# Reshaping a nanobody against a thioredoxin family protein

An isoleucine sits on a helix of a thioredoxin family protein from Erysipelothrix sp., flanked by a proline, a leucine and a tyrosine. This greasy patch and a neighboring strand formed the site for a designed nanobody. Every structure and outcome here was computed, and none has been tested at the bench.

Target sequence: MKTLLFPTGKHLVEVPCNTCDATYSLSEVAHRVAQKFENIEYHLLPMDEQLPEIAKAWDVTQVPALVLIDEGEIVGKVHGYQPDEILELYIQAKMKEEIY

Starting nanobody: DVQLVESGGGLVQPGGSLRLSCAASGRTSSIFITGWFRQAPGKEREFVVAITWDGSIKDAVSLEGRFTISRDNAKNTVYLQINSLRPEDTAVYYCASLAKDPDSSPDTEVYSYYWGQGTLVTVSS

The predicted pose of the binder on its target:
């Protein structure tokens, strides 16, 4: 699936949930994990009127979600909390990157 | 959905060994990564080791290779071999799997993480 919002580079883009009771924070994990990769950036989408349309366009049906984008291509999506080490492995597999 | 059940925990003496099992049921063909975690009393859950669908392994450097993961696909079971047990290895051990959701889009697949209930390992001093 292609997207125009992040047309180049590698991105971890979080679609947040403002009504969820989160015991574990996907945002904190995704931020920490992105810092381990030299060329991957983390973004948290703002909670504004455009968020529902972005989520629909990306076929994100459950939030919070992390969308993996590589050169404008959605290459993976995860829903909910993921442990740091598991998310690292997922990113390495989907984006063919190594931690530095 | 995927259900995970850990077994094999118990009381062991320092220097001993123990093999834990993580039996998966449900949509087991959707499993992408299975990992072992542990939580000692009063501490946060910590990563031990994981295995990917292609057999790649990541382990926690601080555990000095004493923890070995393996997988039996015919039994839908992942194992954790714990060697040279120390009192600080006392914890509840959890397996957890990242698996593809059943309603994923054909263009992009959504993954969720599923946890077992845990199995207690106690290493006596």
């Amino acid at each position: 699936m292609k997207t125009l919002l992040f047309p180049t580079g590698k991105h971890l883009v979080e679609v947040p949930c403002n009504t969820c009771d989160a015991t574990y924070s996907l945002s904190e994990v995704a931020h920490r994990v992105a810092q381990k990769f030299e060329n991957i950036e983390y973004h948290l989408l703002p909670m504004d009127e455009q968020l529902p349309e972005i989520a629909k366009a990306w076929d994100v049906t459950q939030v919070p979600a992390l969308v993996l984008i590589d050169e404008g291509e959605i290459v993976g999506k995860v829903h909910g909390y993921q442990p740091d080490e598991i998310l690292e492995l997922y990113i390495q597999a989907k984006m063919k990157e190594e931690i530095y | 959905d995927v259900q995970l059940v850990e077994s094999g925990g118990g009381l062991v003496q320092p220097g001993g060994s123990l093999r834990l099992s993580c039996a998966a049921s449900g949509r087991t063909s959707s499993i992408f990564i299975t990992g072992w975690f542990r939580q000692a009393p009063g501490k946060e859950r910590e990563f031990v080791v994981a295995i990917t669908w292609d057999g790649s392994i990541k382990d926690a450097v601080s555990l000095e290779g004493r923890f070995t993961i393996s997988r039996d696909n015919a039994k839908n079971t992942v194992y954790l071999q714990i060697n040279s047990l120390r009192p600080e290895d006392t914890a509840v051990y959890y397996c957890a799997s990242l698996a593809k959701d059943p309603d994923s889009s054909p263009d992009t697949e959504v993954y969720s993480y599923y946890w077992g209930q845990g199995t207690l390992v106690t290493v006596s001093s």

Residues are numbered sequentially along each chain, without an antibody numbering scheme. Initially, the binder's CDR1, CDR2 and framework gathered around that isoleucine, the target's Ile86, and its helix. CDR3 touched the same helix and paired backbone to backbone with the target's strand at Lys77 and His79.

A script chose the binder's mutations. Each trial was built on the running best and compared with it, and only improvements were carried forward.

## Trial 1: lysine 58 to phenylalanine, threonine 108 to glutamate

Changing lysine 58 and threonine 108 together was predicted to impair binding. In CDR2, phenylalanine kept contact with the target's Leu89 but gave up lysine's salt bridge to Glu88. In CDR3, glutamate turned a hydrogen bond with the target's Lys77 into a salt bridge, but came close to the like-charged Asp59. Either cost could have been responsible.

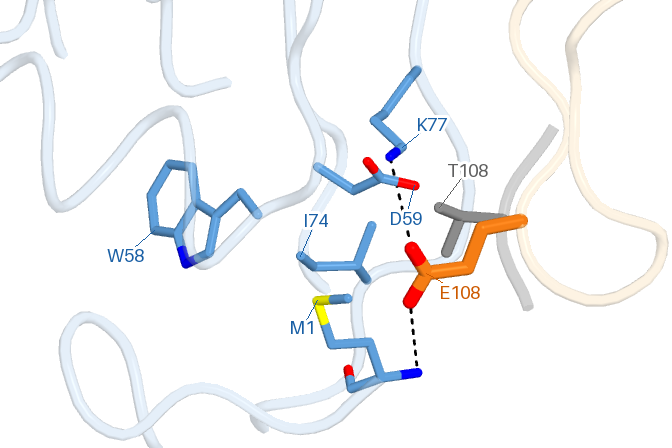
Threonine 108 to glutamate near target Met1, Asp59 and Lys77, with the old side chain gray, the new one orange and target residues blue. Each close-up shows one of several predicted models, with close polar atoms joined by dashes; the text follows the consensus of the predictions, so the two can differ.

## Trial 2: alanine 50 to histidine

Alanine 50 to histidine was predicted to reduce affinity sharply. This CDR2 alanine had only grazed the target's Ile86 and Leu89, and the variant could not be placed reliably. A bulky, polar ring may not fit beside those hydrophobic residues.

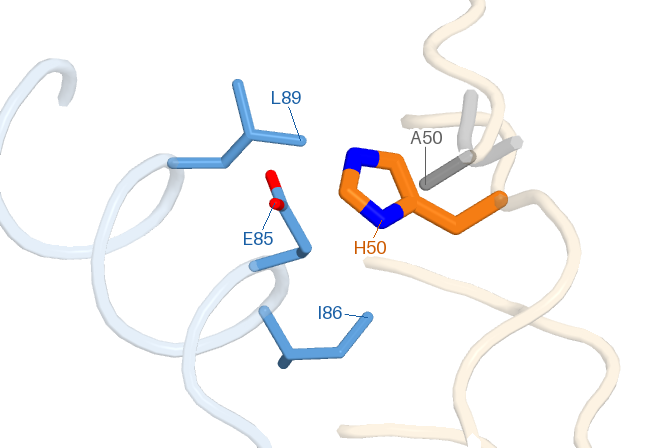
Alanine 50 to histidine beside target Glu85, Ile86 and Leu89.

## Trial 3: threonine 52 to serine

Threonine 52 to serine left the modelled complex about as stable as before. One methyl smaller, this CDR2 residue now only brushed the target's Leu89, and the binder's Ile33 lost contact with the target's Tyr90. Neither contact seemed critical.

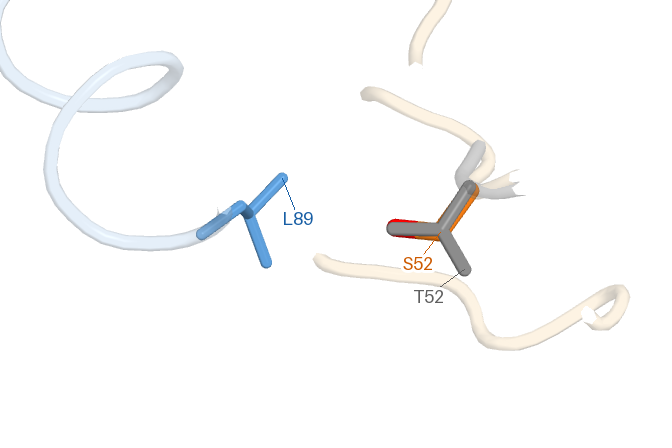
Threonine 52 to serine beside target Leu89.

## Trial 4: leucine 98 to phenylalanine

With leucine 98 changed to phenylalanine, the interface was predicted to bind worse. The CDR3 leucine had rested against the target's Ile86 and Tyr90, and the ring also reached Val78 and Gln82. The binder's Glu109 gained a salt bridge to the target's Lys94, while binder Ile33 left target Tyr90. The added contacts did not explain the decline, though the ring may have crowded the interface.

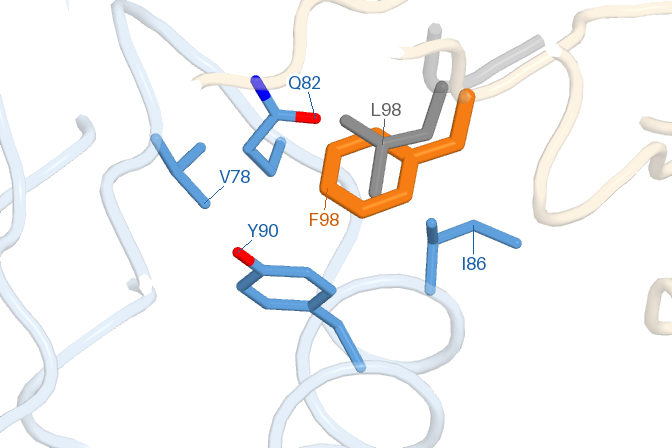
Leucine 98 to phenylalanine among target Val78, Gln82, Ile86 and Tyr90.

## Trial 5: lysine 58 to isoleucine, tyrosine 113 to aspartate

The expected effect of mutating lysine 58 and tyrosine 113 was strongly detrimental, and no trustworthy binding geometry emerged. Isoleucine could not replace lysine's salt bridge to the target's Glu88. Aspartate put a charge where the CDR3 tyrosine had covered the target's nonpolar Pro83 and Ile86. Both were plausible causes.

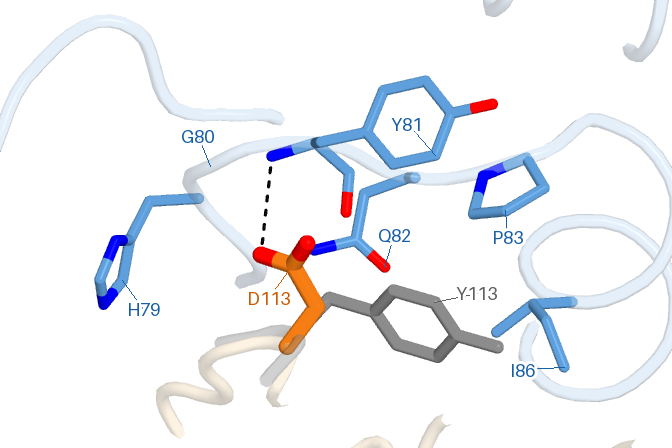
Tyrosine 113 to aspartate near target Gln82, Pro83 and Ile86.

## Trial 6: leucine 98 to tyrosine, threonine 108 to arginine

Once tyrosine 98 and arginine 108 were introduced, the nanobody became a far weaker binder in the prediction, with no dependable placement. Tyrosine may have been too bulky for leucine's spot on the target's Ile86 and Tyr90. Arginine may also have repelled the target's Lys77, threonine's former hydrogen-bond partner.

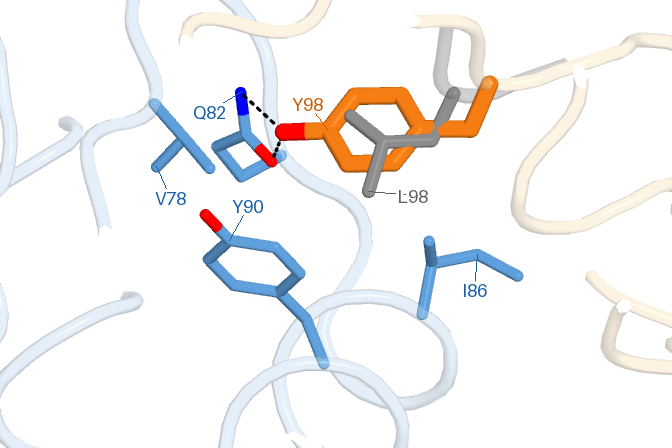
Leucine 98 to tyrosine among target Val78, Gln82, Ile86 and Tyr90.

## Trial 7: threonine 52 to asparagine

Threonine 52 to asparagine made no real difference to predicted binding. Like serine, asparagine largely gave up the contact with the target's Leu89, suggesting that it contributed little. The binder's Thr108 also lost its hydrogen bond to the target's Lys77, at no evident cost.

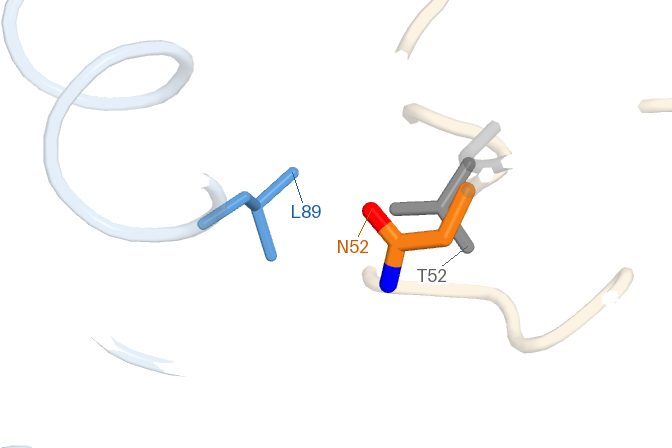
Threonine 52 to asparagine beside target Leu89.

## Trial 8: isoleucine 33 to leucine, glycine 35 to arginine

Leucine 33 and arginine 35, both in CDR1, were together predicted to lower affinity greatly, leaving the binding mode uncertain. The isoleucine had nestled against the target's Ile86, Leu89 and Tyr90, while the glycine just skimmed Ile86. A long, charged arginine seemed the likelier misfit there, but neither mutation was tried alone.

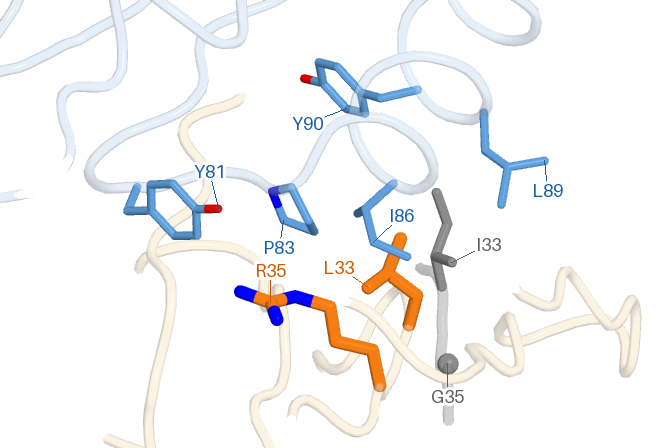
Isoleucine 33 to leucine and glycine 35 to arginine near target Ile86, Leu89 and Tyr90.

## Trial 9: threonine 108 to proline

Threonine 108 to proline stabilized the modelled complex and became the running best. Threonine had touched the target's Met1 and hydrogen-bonded to Lys77. Proline instead lay along the target's strand, against Ile74, Val75, Gly76 and Lys77. Its ring restricts the backbone, so it may have steadied CDR3 as well as fitting this surface.

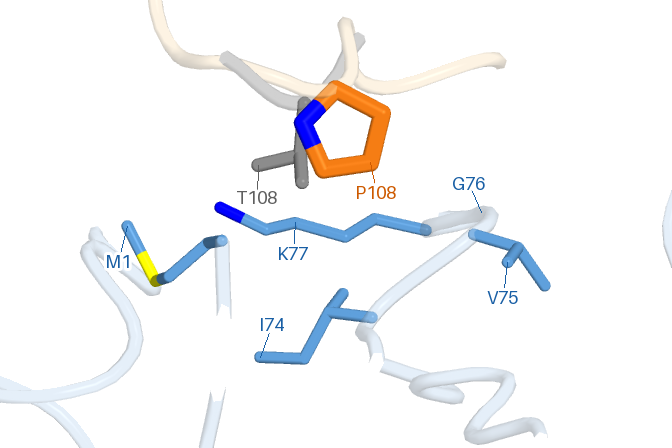
Threonine 108 to proline with target Met1, Ile74, Val75, Gly76 and Lys77.

## Trial 10: leucine 98 to glutamate, proline 108 to serine

For the variant with glutamate 98 and serine 108, the interface was predicted to bind about the same. Glutamate still touched the target's Ile86 but lost Tyr90. Serine exchanged proline's fit along the strand for hydrogen bonds to the target's Asp59 and Lys77. Both changes may have been tolerated, or one may have offset the other. Leucine and proline stayed.

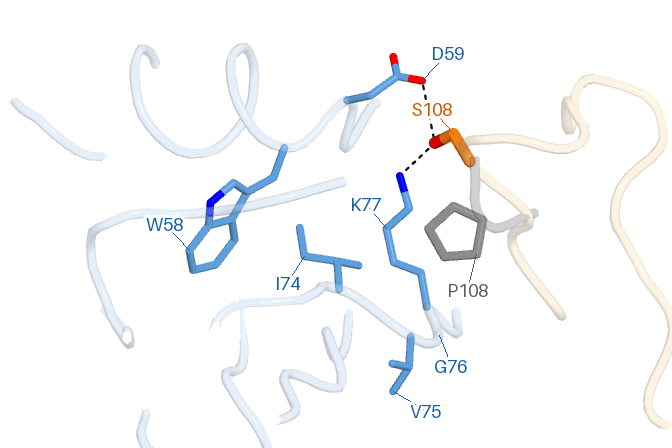
Proline 108 to serine near target Asp59, Ile74 and Lys77.

## Trial 11: serine 56 to threonine, valine 110 to methionine

The expected effect of threonine 56 with methionine 110 was beneficial, and both entered the running best. Position 56, in CDR2, had no lasting target contact before or after. In CDR3, valine had touched the target's Lys77, Val78 and His79. The longer methionine gave up Val78 but reached Val60 and Gln62.

The binder also gained hydrogen bonds from Asp101 to target Gln62 and between Pro108 and target Lys77 through the backbone, while binder Phe32 settled against target Lys94. Methionine's reach was a plausible explanation, although the pairing left the credit unresolved.

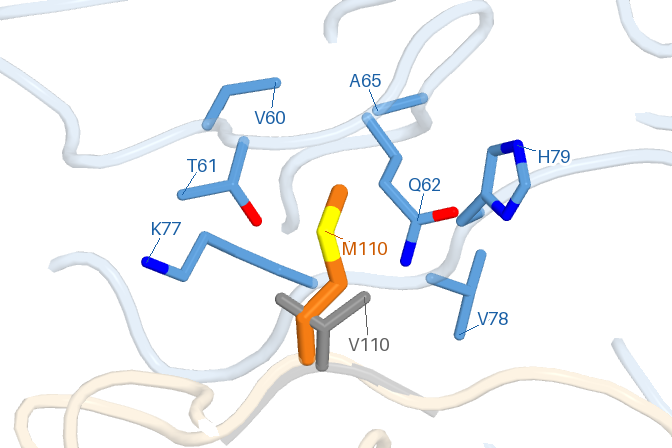
Valine 110 to methionine among target Val60, Gln62, Lys77 and His79.

## Trial 12: proline 108 to threonine

Once proline 108 reverted to threonine, the nanobody became a weaker predicted binder. Threonine touched the target's Met1, hydrogen-bonded to Asp59 and kept the backbone bond with Lys77, but no longer lay along the strand. The binder's Asp107 lost its bond to the target's Met1, while binder Tyr111 gained contact with target Val78. Proline had now outperformed threonine in both directions.

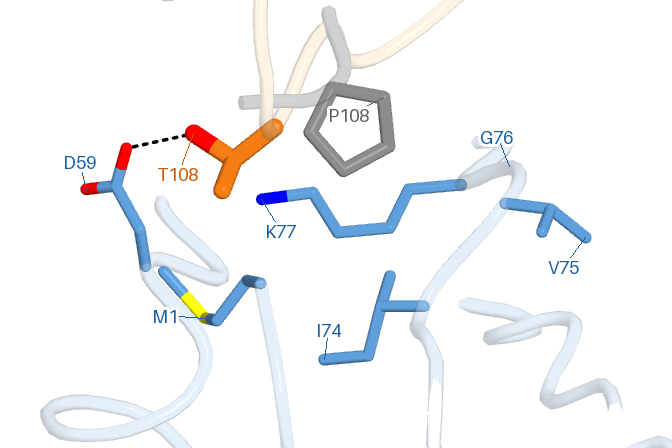
Proline 108 to threonine near target Met1, Asp59, Ile74 and Lys77.

## Trial 13: leucine 98 to glycine, tyrosine 113 to glycine

Replacing leucine 98 and tyrosine 113 with glycines was expected to impair binding severely. Position 98 let go of the target's Ile86 and Tyr90, and position 113 left Pro83 and Ile86, merely grazing Gln82. Binder Phe32 also lost target Lys94, and binder Ser112 lost a hydrogen bond to target His79. The pair likely uncovered the hydrophobic patch and loosened CDR3.

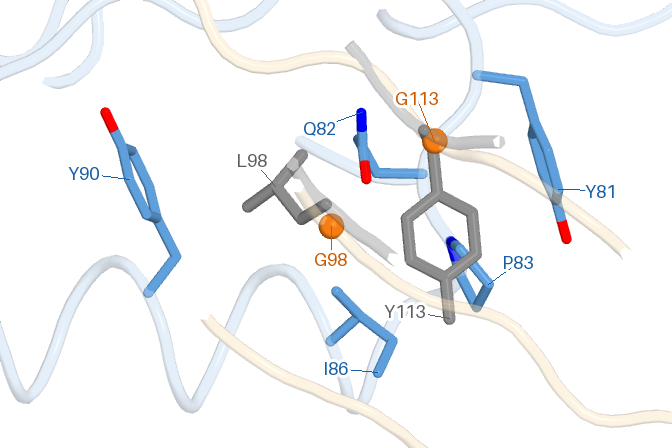
Tyrosine 113 to glycine and leucine 98 to glycine near target Pro83, Ile86 and Tyr90.

## Trial 14: phenylalanine 32 to tyrosine, leucine 98 to tyrosine

Tyrosines at 32 and 98 were predicted to reduce affinity steeply. In CDR1, phenylalanine had lain against the target's Tyr90, Ala93 and Lys94, whereas tyrosine scarcely reached Ala93. The binder's Tyr98 kept leucine's contacts, added the target's Val78 and hydrogen-bonded to Gln82. Framework Trp115 shifted from the target's Pro83 to Tyr81. A ring at 98 may again have crowded the fit, but the mutation at 32 could share the blame.

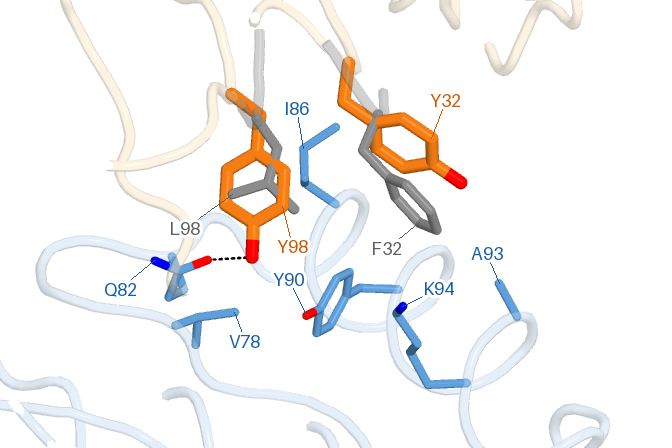
Leucine 98 to tyrosine and phenylalanine 32 to tyrosine near target Gln82, Ile86, Tyr90 and Ala93.

## Trial 15: serine 105 to threonine

Serine 105 to threonine left the computed stability of the complex essentially unchanged. At this CDR3 position, either side chain touched the target's Asp59 and hydrogen-bonded to it. The shared hydroxyl apparently sufficed, and serine stayed.

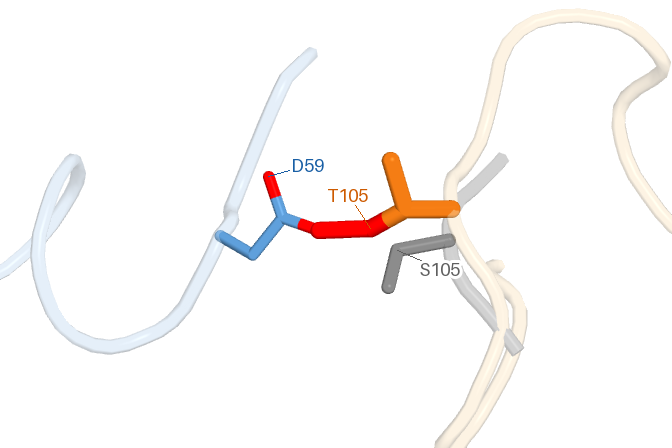
Serine 105 to threonine beside target Asp59.

## Trial 16: methionine 110 to aspartate

With methionine 110 changed to aspartate, the interface was predicted to bind worse. The short acid kept the target's Lys77 but lost Val60, Gln62 and His79. Binder Asp101 lost its bond to target Gln62, and binder Pro108 lost its contact with target Gly76 and its bond with Lys77. New polar links, from the binder's Glu109 and Tyr111 to the target's Lys94 and from Glu109 to the target's strand, apparently failed to compensate.

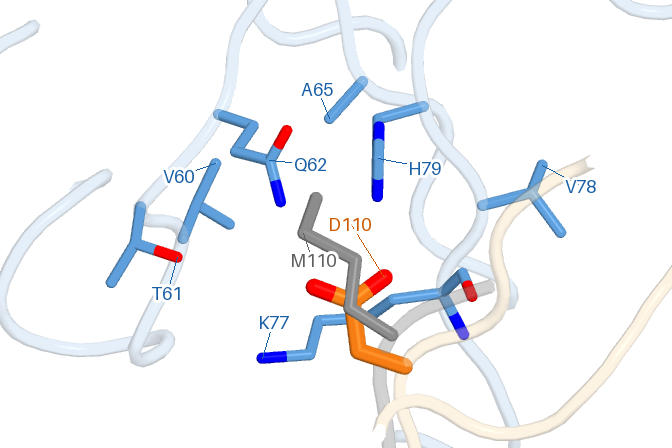
Methionine 110 to aspartate among target Val60, Gln62, Lys77 and His79.

## Trial 17: methionine 110 to glutamate

The expected effect of methionine 110 to glutamate was detrimental. Glutamate touched the target's Lys77 and hydrogen-bonded to Thr61, but it too lost Val60, Gln62 and His79, and the binder's Asp101 again parted from target Gln62. This spot seemed to prefer nonpolar bulk to an acid, even beside a lysine.

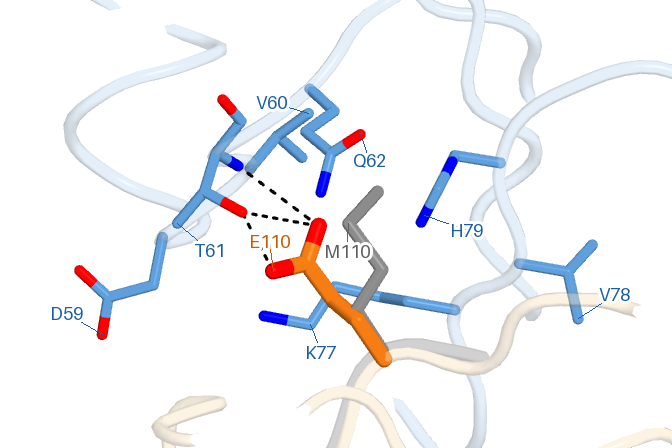
Methionine 110 to glutamate near target Val60, Thr61, Gln62 and Lys77.

## Trial 18: aspartate 107 to isoleucine

Once aspartate 107 became isoleucine, the nanobody was a weaker binder in the model. The CDR3 aspartate had leaned on the target's Met1 and hydrogen-bonded to its backbone. Isoleucine's side chain could form no such bond and hardly reached Met1, which likely explained the loss.

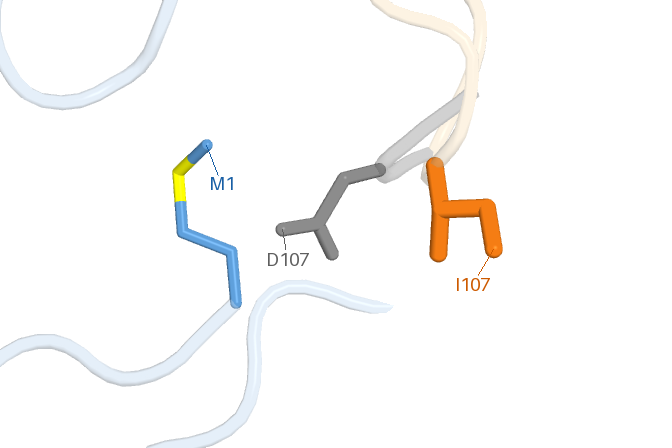
Aspartate 107 to isoleucine beside target Met1.

## Trial 19: tyrosine 113 to isoleucine

Tyrosine 113 to isoleucine was predicted to improve binding, and it was kept. Isoleucine retained the target's Pro83 and Ile86 and added Gln82. A compact, branched side chain may have fitted the start of the helix more snugly than a flat ring.

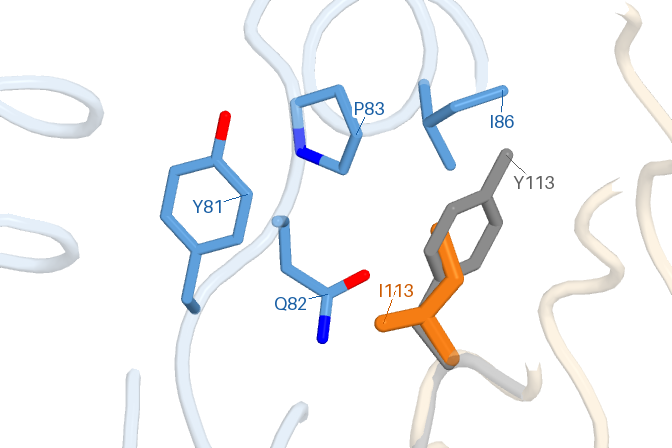
Tyrosine 113 to isoleucine near target Gln82, Pro83 and Ile86.

## The overall best design

The best design carried serine 56 to threonine, threonine 108 to proline, valine 110 to methionine and tyrosine 113 to isoleucine. It was predicted to bind far better than the starting nanobody, with a confidently modelled interface.

Final nanobody: DVQLVESGGGLVQPGGSLRLSCAASGRTSSIFITGWFRQAPGKEREFVVAITWDGTIKDAVSLEGRFTISRDNAKNTVYLQINSLRPEDTAVYYCASLAKDPDSSPDPEMYSIYWGQGTLVTVSS

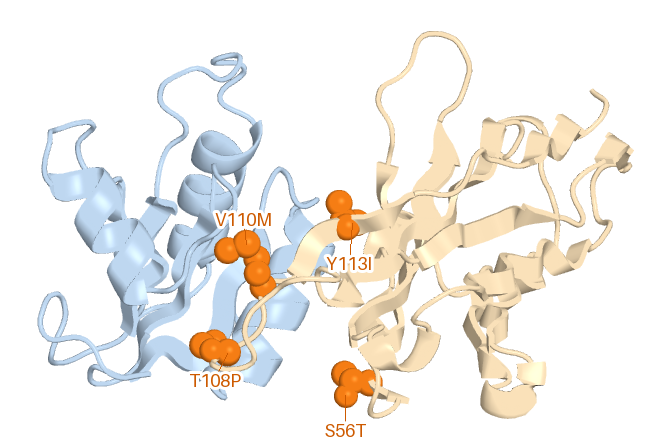
The final complex, with the target pale blue, the binder pale orange and side chains that differ from the start as orange spheres.

## What this target wants from a binder

The predictions favored nonpolar cover for the target's helix from Pro83 to Lys94, supplied by the binder's Phe32, Ile33, Phe37, Leu98, Ile113 and Trp115. Fit seemed to matter more than size: isoleucine beat tyrosine at 113, and leucine beat phenylalanine at 98.

Along the target's strand, they favored proline over threonine at binder position 108 and methionine over acids at 110, with binder Tyr111 pairing its backbone to target Lys77 and His79. Serine 108 with glutamate 98 was a comparable alternative when tried together.

At the edges, the models favored aspartate at 107 for the backbone of target Met1. Serine or threonine at 105 suited target Asp59, and position 52 accepted the small polar residues tried. The salt bridge from binder Lys58 to target Glu88 looked worth keeping, though it was never tested in isolation.

The predictions argued against histidine at 50, aromatic rings at 98, acids at 110 and isoleucine at 107. With less certainty, because the mutations came in pairs, they also disfavored tyrosine at 32, arginine at 35 or 108, aspartate at 113, and glycines at 98 and 113.